# Substitutions in a minibinder against a Mor family protein

The target is a Mor transcription activator family protein from the Burkholderia cepacia complex. Its site is mostly helical, with a largely nonpolar patch and an arginine-rich stretch that includes a short loop.

Target sequence: MSTPRTLLDMVAIIGVEASLQLVAHFGGSTLEIPADPFGRGKNAFANLECALGHDAAVKLCKAYAYERVYVPRRAAELRAQRNQKIVREFNAGVSVPELTKRHRLSDRWVWRILKSTSLEPQQSQLPLFE

Starting minibinder, 86 residues: SPYEEEVEEHERDFERALAAAHGVSPELKRAFRKAFGAVARSIRRRIAALARAEAAGDEDEMDRLEEEIDILLAILAELILELQNQ

Every structure and outcome here is computed rather than measured. Each step is made on, and compared with, the current lead, initially the starting design.

## Step 1: A38K

Consider A38K, in binder helix 2. Does it raise, lower, or preserve predicted binding?

Result: It preserves it. Alanine and lysine both only graze target V16, so the added charge seems to find no partner. The current lead stays.

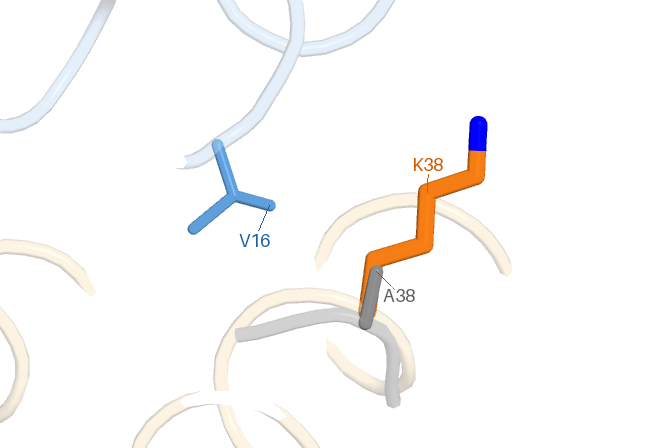
A38K beside target V16, with the old side chain gray, the new one orange and target residues blue. Throughout, dashed lines are the polar contacts of just the one model drawn; only those that persist from model to model count as bonds in the text.

## Step 2: E68D

Can I order E68D, in helix 3, without expecting to lose binding?

Result: Yes, predicted binding holds steady. The shorter acid keeps the charge and still rests against target L20. The substitution is not carried forward.

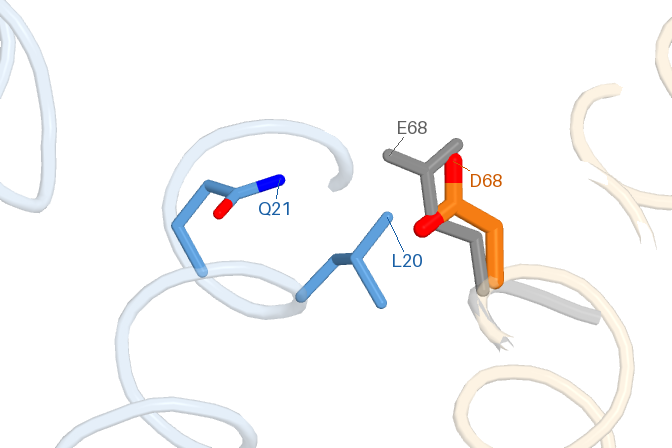
E68D with target L20 and Q21.

## Step 3: A31S

Is predicted binding preserved in the A31S variant?

Result: Yes, essentially preserved. Either small side chain on helix 2 touches target L8, and serine's hydroxyl adds no hydrogen bond to the target. Alanine stays.

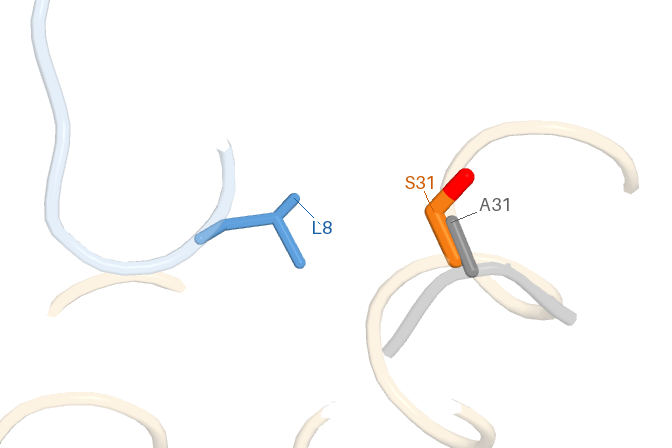
A31S beside target L8.

## Step 4: L28F

Determine whether predicted binding rises after L28F.

Result: No, it stays flat. This helix 2 leucine only brushes target L8, and phenylalanine makes no lasting contact, suggesting a peripheral position. The current lead is unchanged.

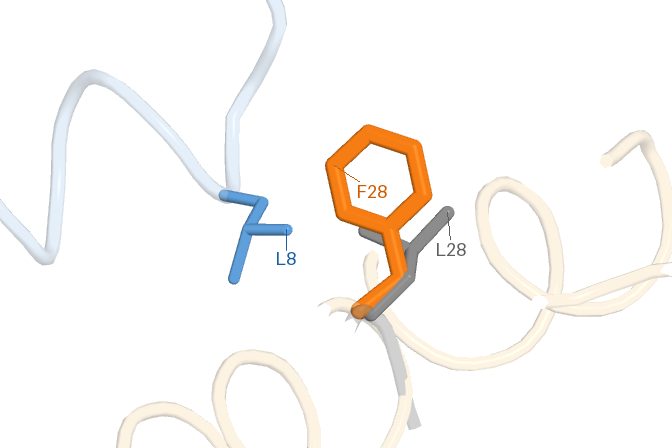
L28F with target L8.

## Step 5: P2F

Good or bad for predicted binding: P2F, at the start of helix 1?

Result: Neither. Proline touches target R104, while the larger ring also reaches target L105 and S106. Binder E59 and E66 lose their packing against target R108 and W109, respectively, which may offset that gain. Proline stays.

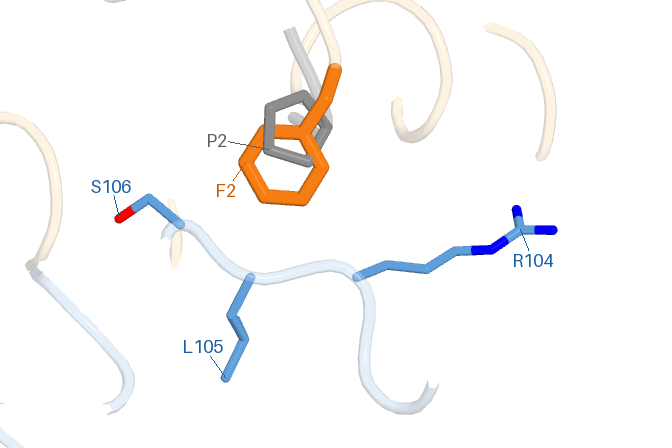
P2F with target R104, L105 and S106.

## Step 6: V39I and E66F

Consider V39I in helix 2 with E66F in helix 3. Do they raise, lower, or preserve predicted binding?

Result: They preserve it. Isoleucine meets target V16 as valine does. Phenylalanine lies against target S106, R108 and W109, giving up glutamate's hydrogen bond to S106 and salt bridge with R108. Binder A35, E59 and M62 also lose contacts. New packing may balance these losses, and neither substitution is kept.

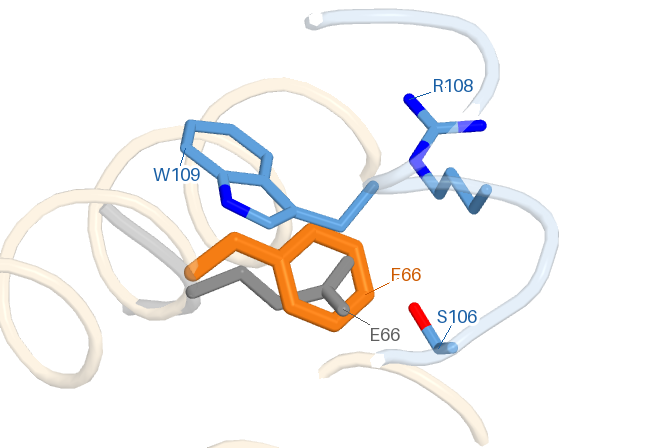
E66F with target S106, R108 and W109.

## Step 7: E78K

Can I order E78K, in helix 3, without expecting to lose binding?

Result: No, predicted binding drops. Glutamate lies against target L7 and R74 and hydrogen-bonds to the backbone of target A75. Lysine retains only the L7 contact, plausibly because R74 repels its positive charge. Binder E59 and A74 also lose contacts, and the substitution is discarded.

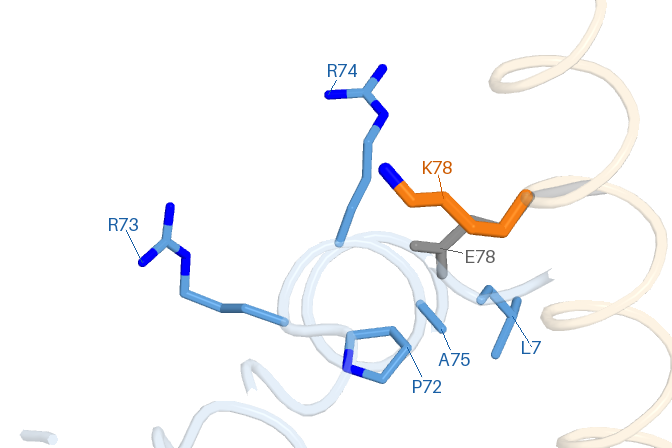
E78K with target L7, R74 and A75.

## Step 8: L79V

Is predicted binding preserved in the L79V variant?

Result: Yes, essentially preserved. Leucine on helix 3 touches target L7 and L8, whereas the shorter valine holds neither steadily. The contacts do not explain this tolerance. Leucine stays.

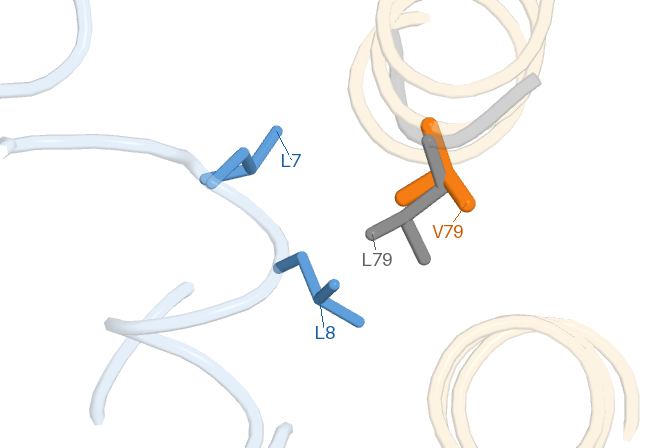
L79V with target L7 and L8.

## Step 9: S42H

Determine whether predicted binding rises after S42H, in helix 2.

Result: No, it stays flat. Histidine keeps serine's hydrogen bond to target E17 and adds packing against target V16 and E17, while binder E59 loses hold of target R108. The changes may cancel, and serine stays.

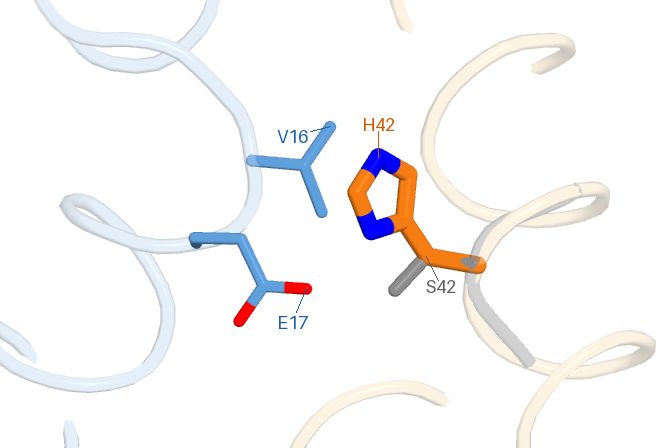
S42H with target V16 and E17.

## Step 10: I75M

Good or bad for predicted binding: I75M, in helix 3?

Result: Good. Isoleucine touches target L7 and V23, and methionine extends that reach to S19 and L20. Its longer, flexible side chain probably fits this mostly nonpolar surface better than a branched one. Binder E59 loses its packing against target R108, but the I75M variant becomes the current lead.

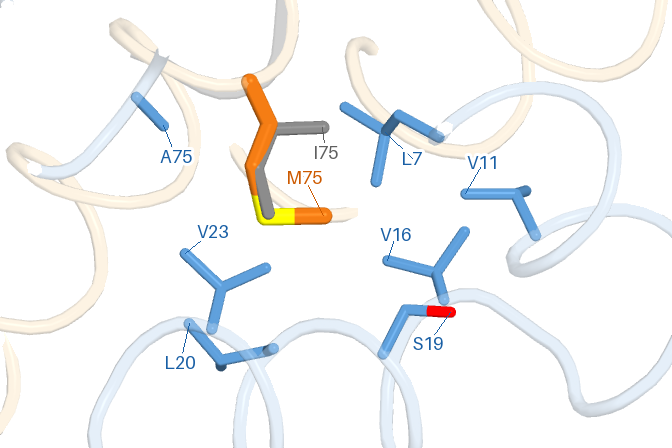
I75M among target L7, S19, L20 and V23.

## Step 11: P2V and E78K

Consider P2V with E78K. Do they raise, lower, or preserve predicted binding?

Result: They lower it sharply. Valine touches target R104 as proline does. Lysine again loses target R74 and the backbone bond to A75, and binder L81 also parts from R74. Step 7 makes lysine the likelier cause, though valine may contribute. Neither is kept.

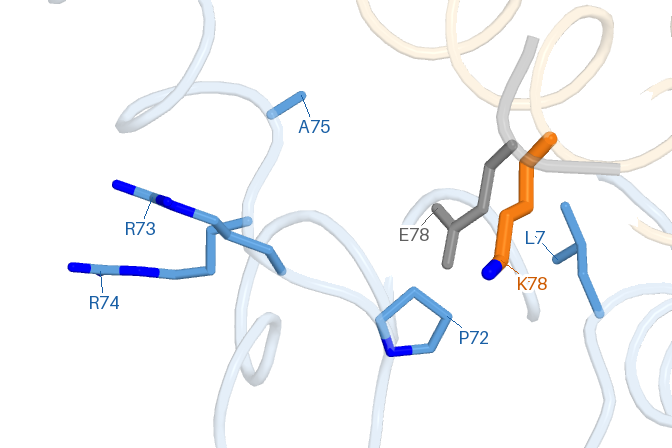
E78K with target L7, R74 and A75.

## Step 12: F32E and E78L

Can I order F32E with E78L without expecting to lose binding?

Result: Yes, binding is predicted to improve. On helix 2, glutamate touches target L8 as phenylalanine does. On helix 3, leucine gives up the hydrogen bond to target A75, keeps target L7 and R74, and gains target L78. Binder A74 and M75 lose some packing.

A nonpolar side chain plausibly suits the two target leucines and arginine's hydrocarbon stem, but neither substitution is tested alone, so the credit belongs to the pair. Both join I75M in the current lead.

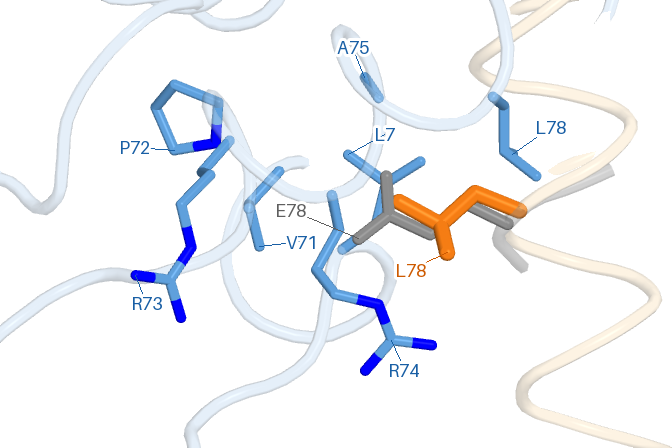
Binder E78L among target L7, R74, A75 and L78.

## Step 13: E32L and L79V

Is predicted binding preserved in the variant with E32L and L79V?

Result: No, it is greatly reduced. Binder position 32 still touches target L8, but valine at 79 loses L8 and only grazes target L7. Binder E82 loses target T6 and its bond to the L7 backbone, and binder M75 loses target S19.

This end of helix 3 may be loosening. Since L79V alone is tolerated in step 8, the drop could reflect E32L, the pairing, or the changed background. Neither substitution is kept.

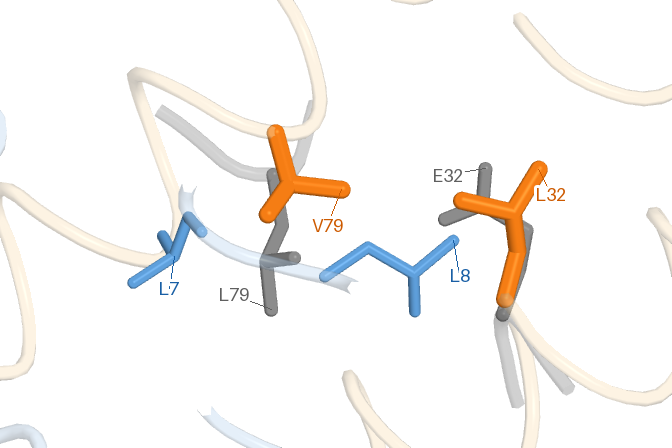
L79V and E32L with target L7 and L8.

## Step 14: E9D

Determine whether predicted binding rises after E9D, in helix 1.

Result: No, it falls. Glutamate lies against target R104, whereas aspartate, one carbon shorter, forms a salt bridge but loses that packing. Reach may matter here in addition to charge. Glutamate stays.

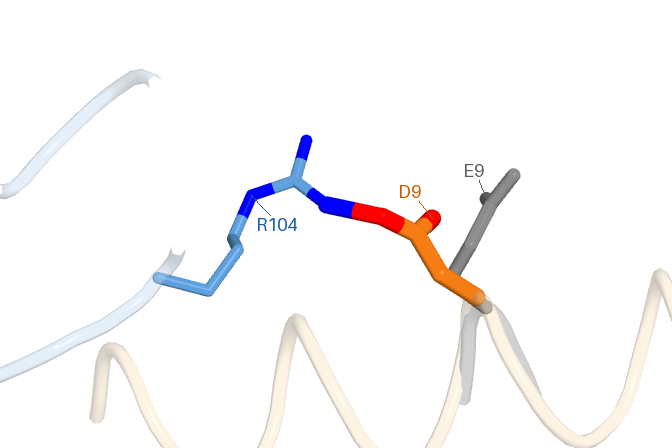
E9D beside target R104.

## Step 15: E6N

Good or bad for predicted binding: E6N, in helix 1?

Result: Good. Asparagine stays against target R104 and trades glutamate's salt bridge for hydrogen bonds to the backbone of target H103 and R104. Its amide can donate hydrogen bonds, unlike a carboxylate, which may anchor this loop more precisely. Binder M75 also regains target L20. E6N joins the current lead.

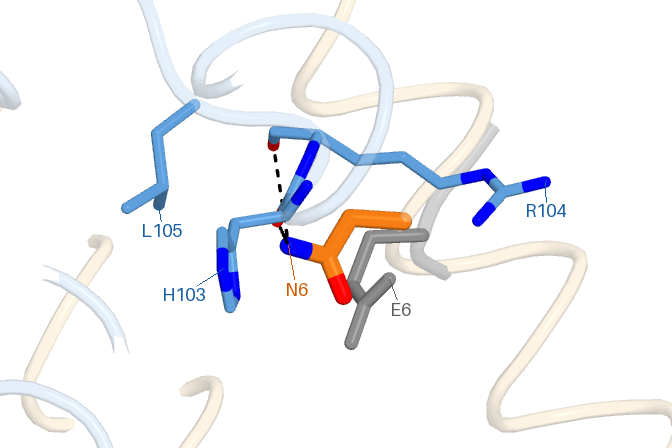
E6N with target H103, R104 and L105.

## Step 16: Y3H and I69L

Consider Y3H in helix 1 with I69L in helix 3. Do they raise, lower, or preserve predicted binding?

Result: They preserve it. Tyrosine touches target L105 and S106 and hydrogen-bonds to S106, while histidine only skims target R104 and S106. Neither residue at binder position 69 steadily meets the target. Binder N6 loses its bond to target H103, and binder E66 its salt bridge with target R108. These losses leave the even outcome unexplained. Neither substitution is kept.

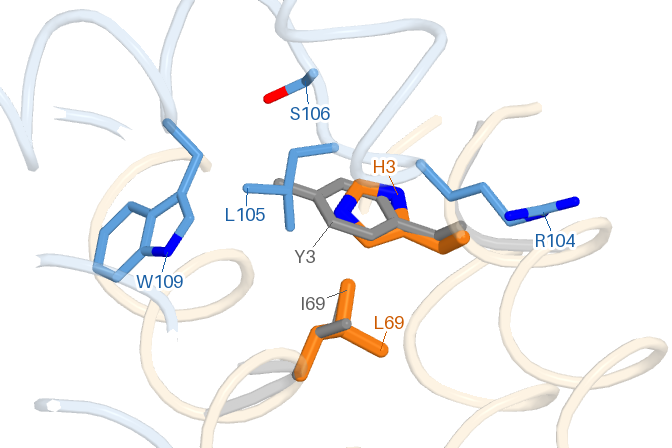
Y3H and I69L with target R104, L105, S106 and W109.

## The design with E6N, F32E, I75M and E78L

The best variant is the one from step 15. It ranks far above the start in predicted binding, and its interface is modelled with confidence.

Final sequence: SPYEENVEEHERDFERALAAAHGVSPELKRAERKAFGAVARSIRRRIAALARAEAAGDEDEMDRLEEEIDILLAMLALLILELQNQ

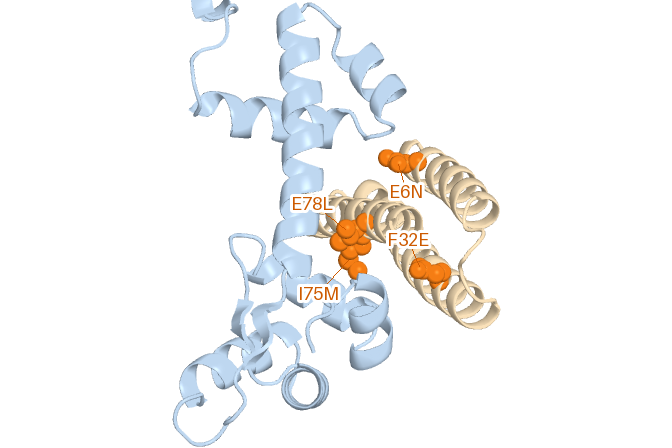
The final complex, with the target pale blue, the binder pale orange and side chains that differ from the start as orange spheres.

## What this target wants from a binder

The predictions favor nonpolar side chains along binder helix 3: a flexible methionine at 75, and leucine at 78 when paired with glutamate at 32. Together with binder I71, L72 and L79, these cover the surface around target L7, L8 and L20. At the target's R104 loop, they favor an amide at binder position 6 that bonds to the backbone, and glutamate over aspartate at 9.

Polar contacts complete the modelled interface, though most are not tested by substitution. Binder D63, E66 and D70 pair with target arginines, binder R45 and R46 pair with target E17, and binder E82 holds the backbone of target L7 and L8.

The predictions disfavor lysine at binder position 78, beside target R74, and the combination of E32L with L79V. Larger residues at binder positions 2, 28, 38 and 42 bring no predicted gain, even where they touch more of the target.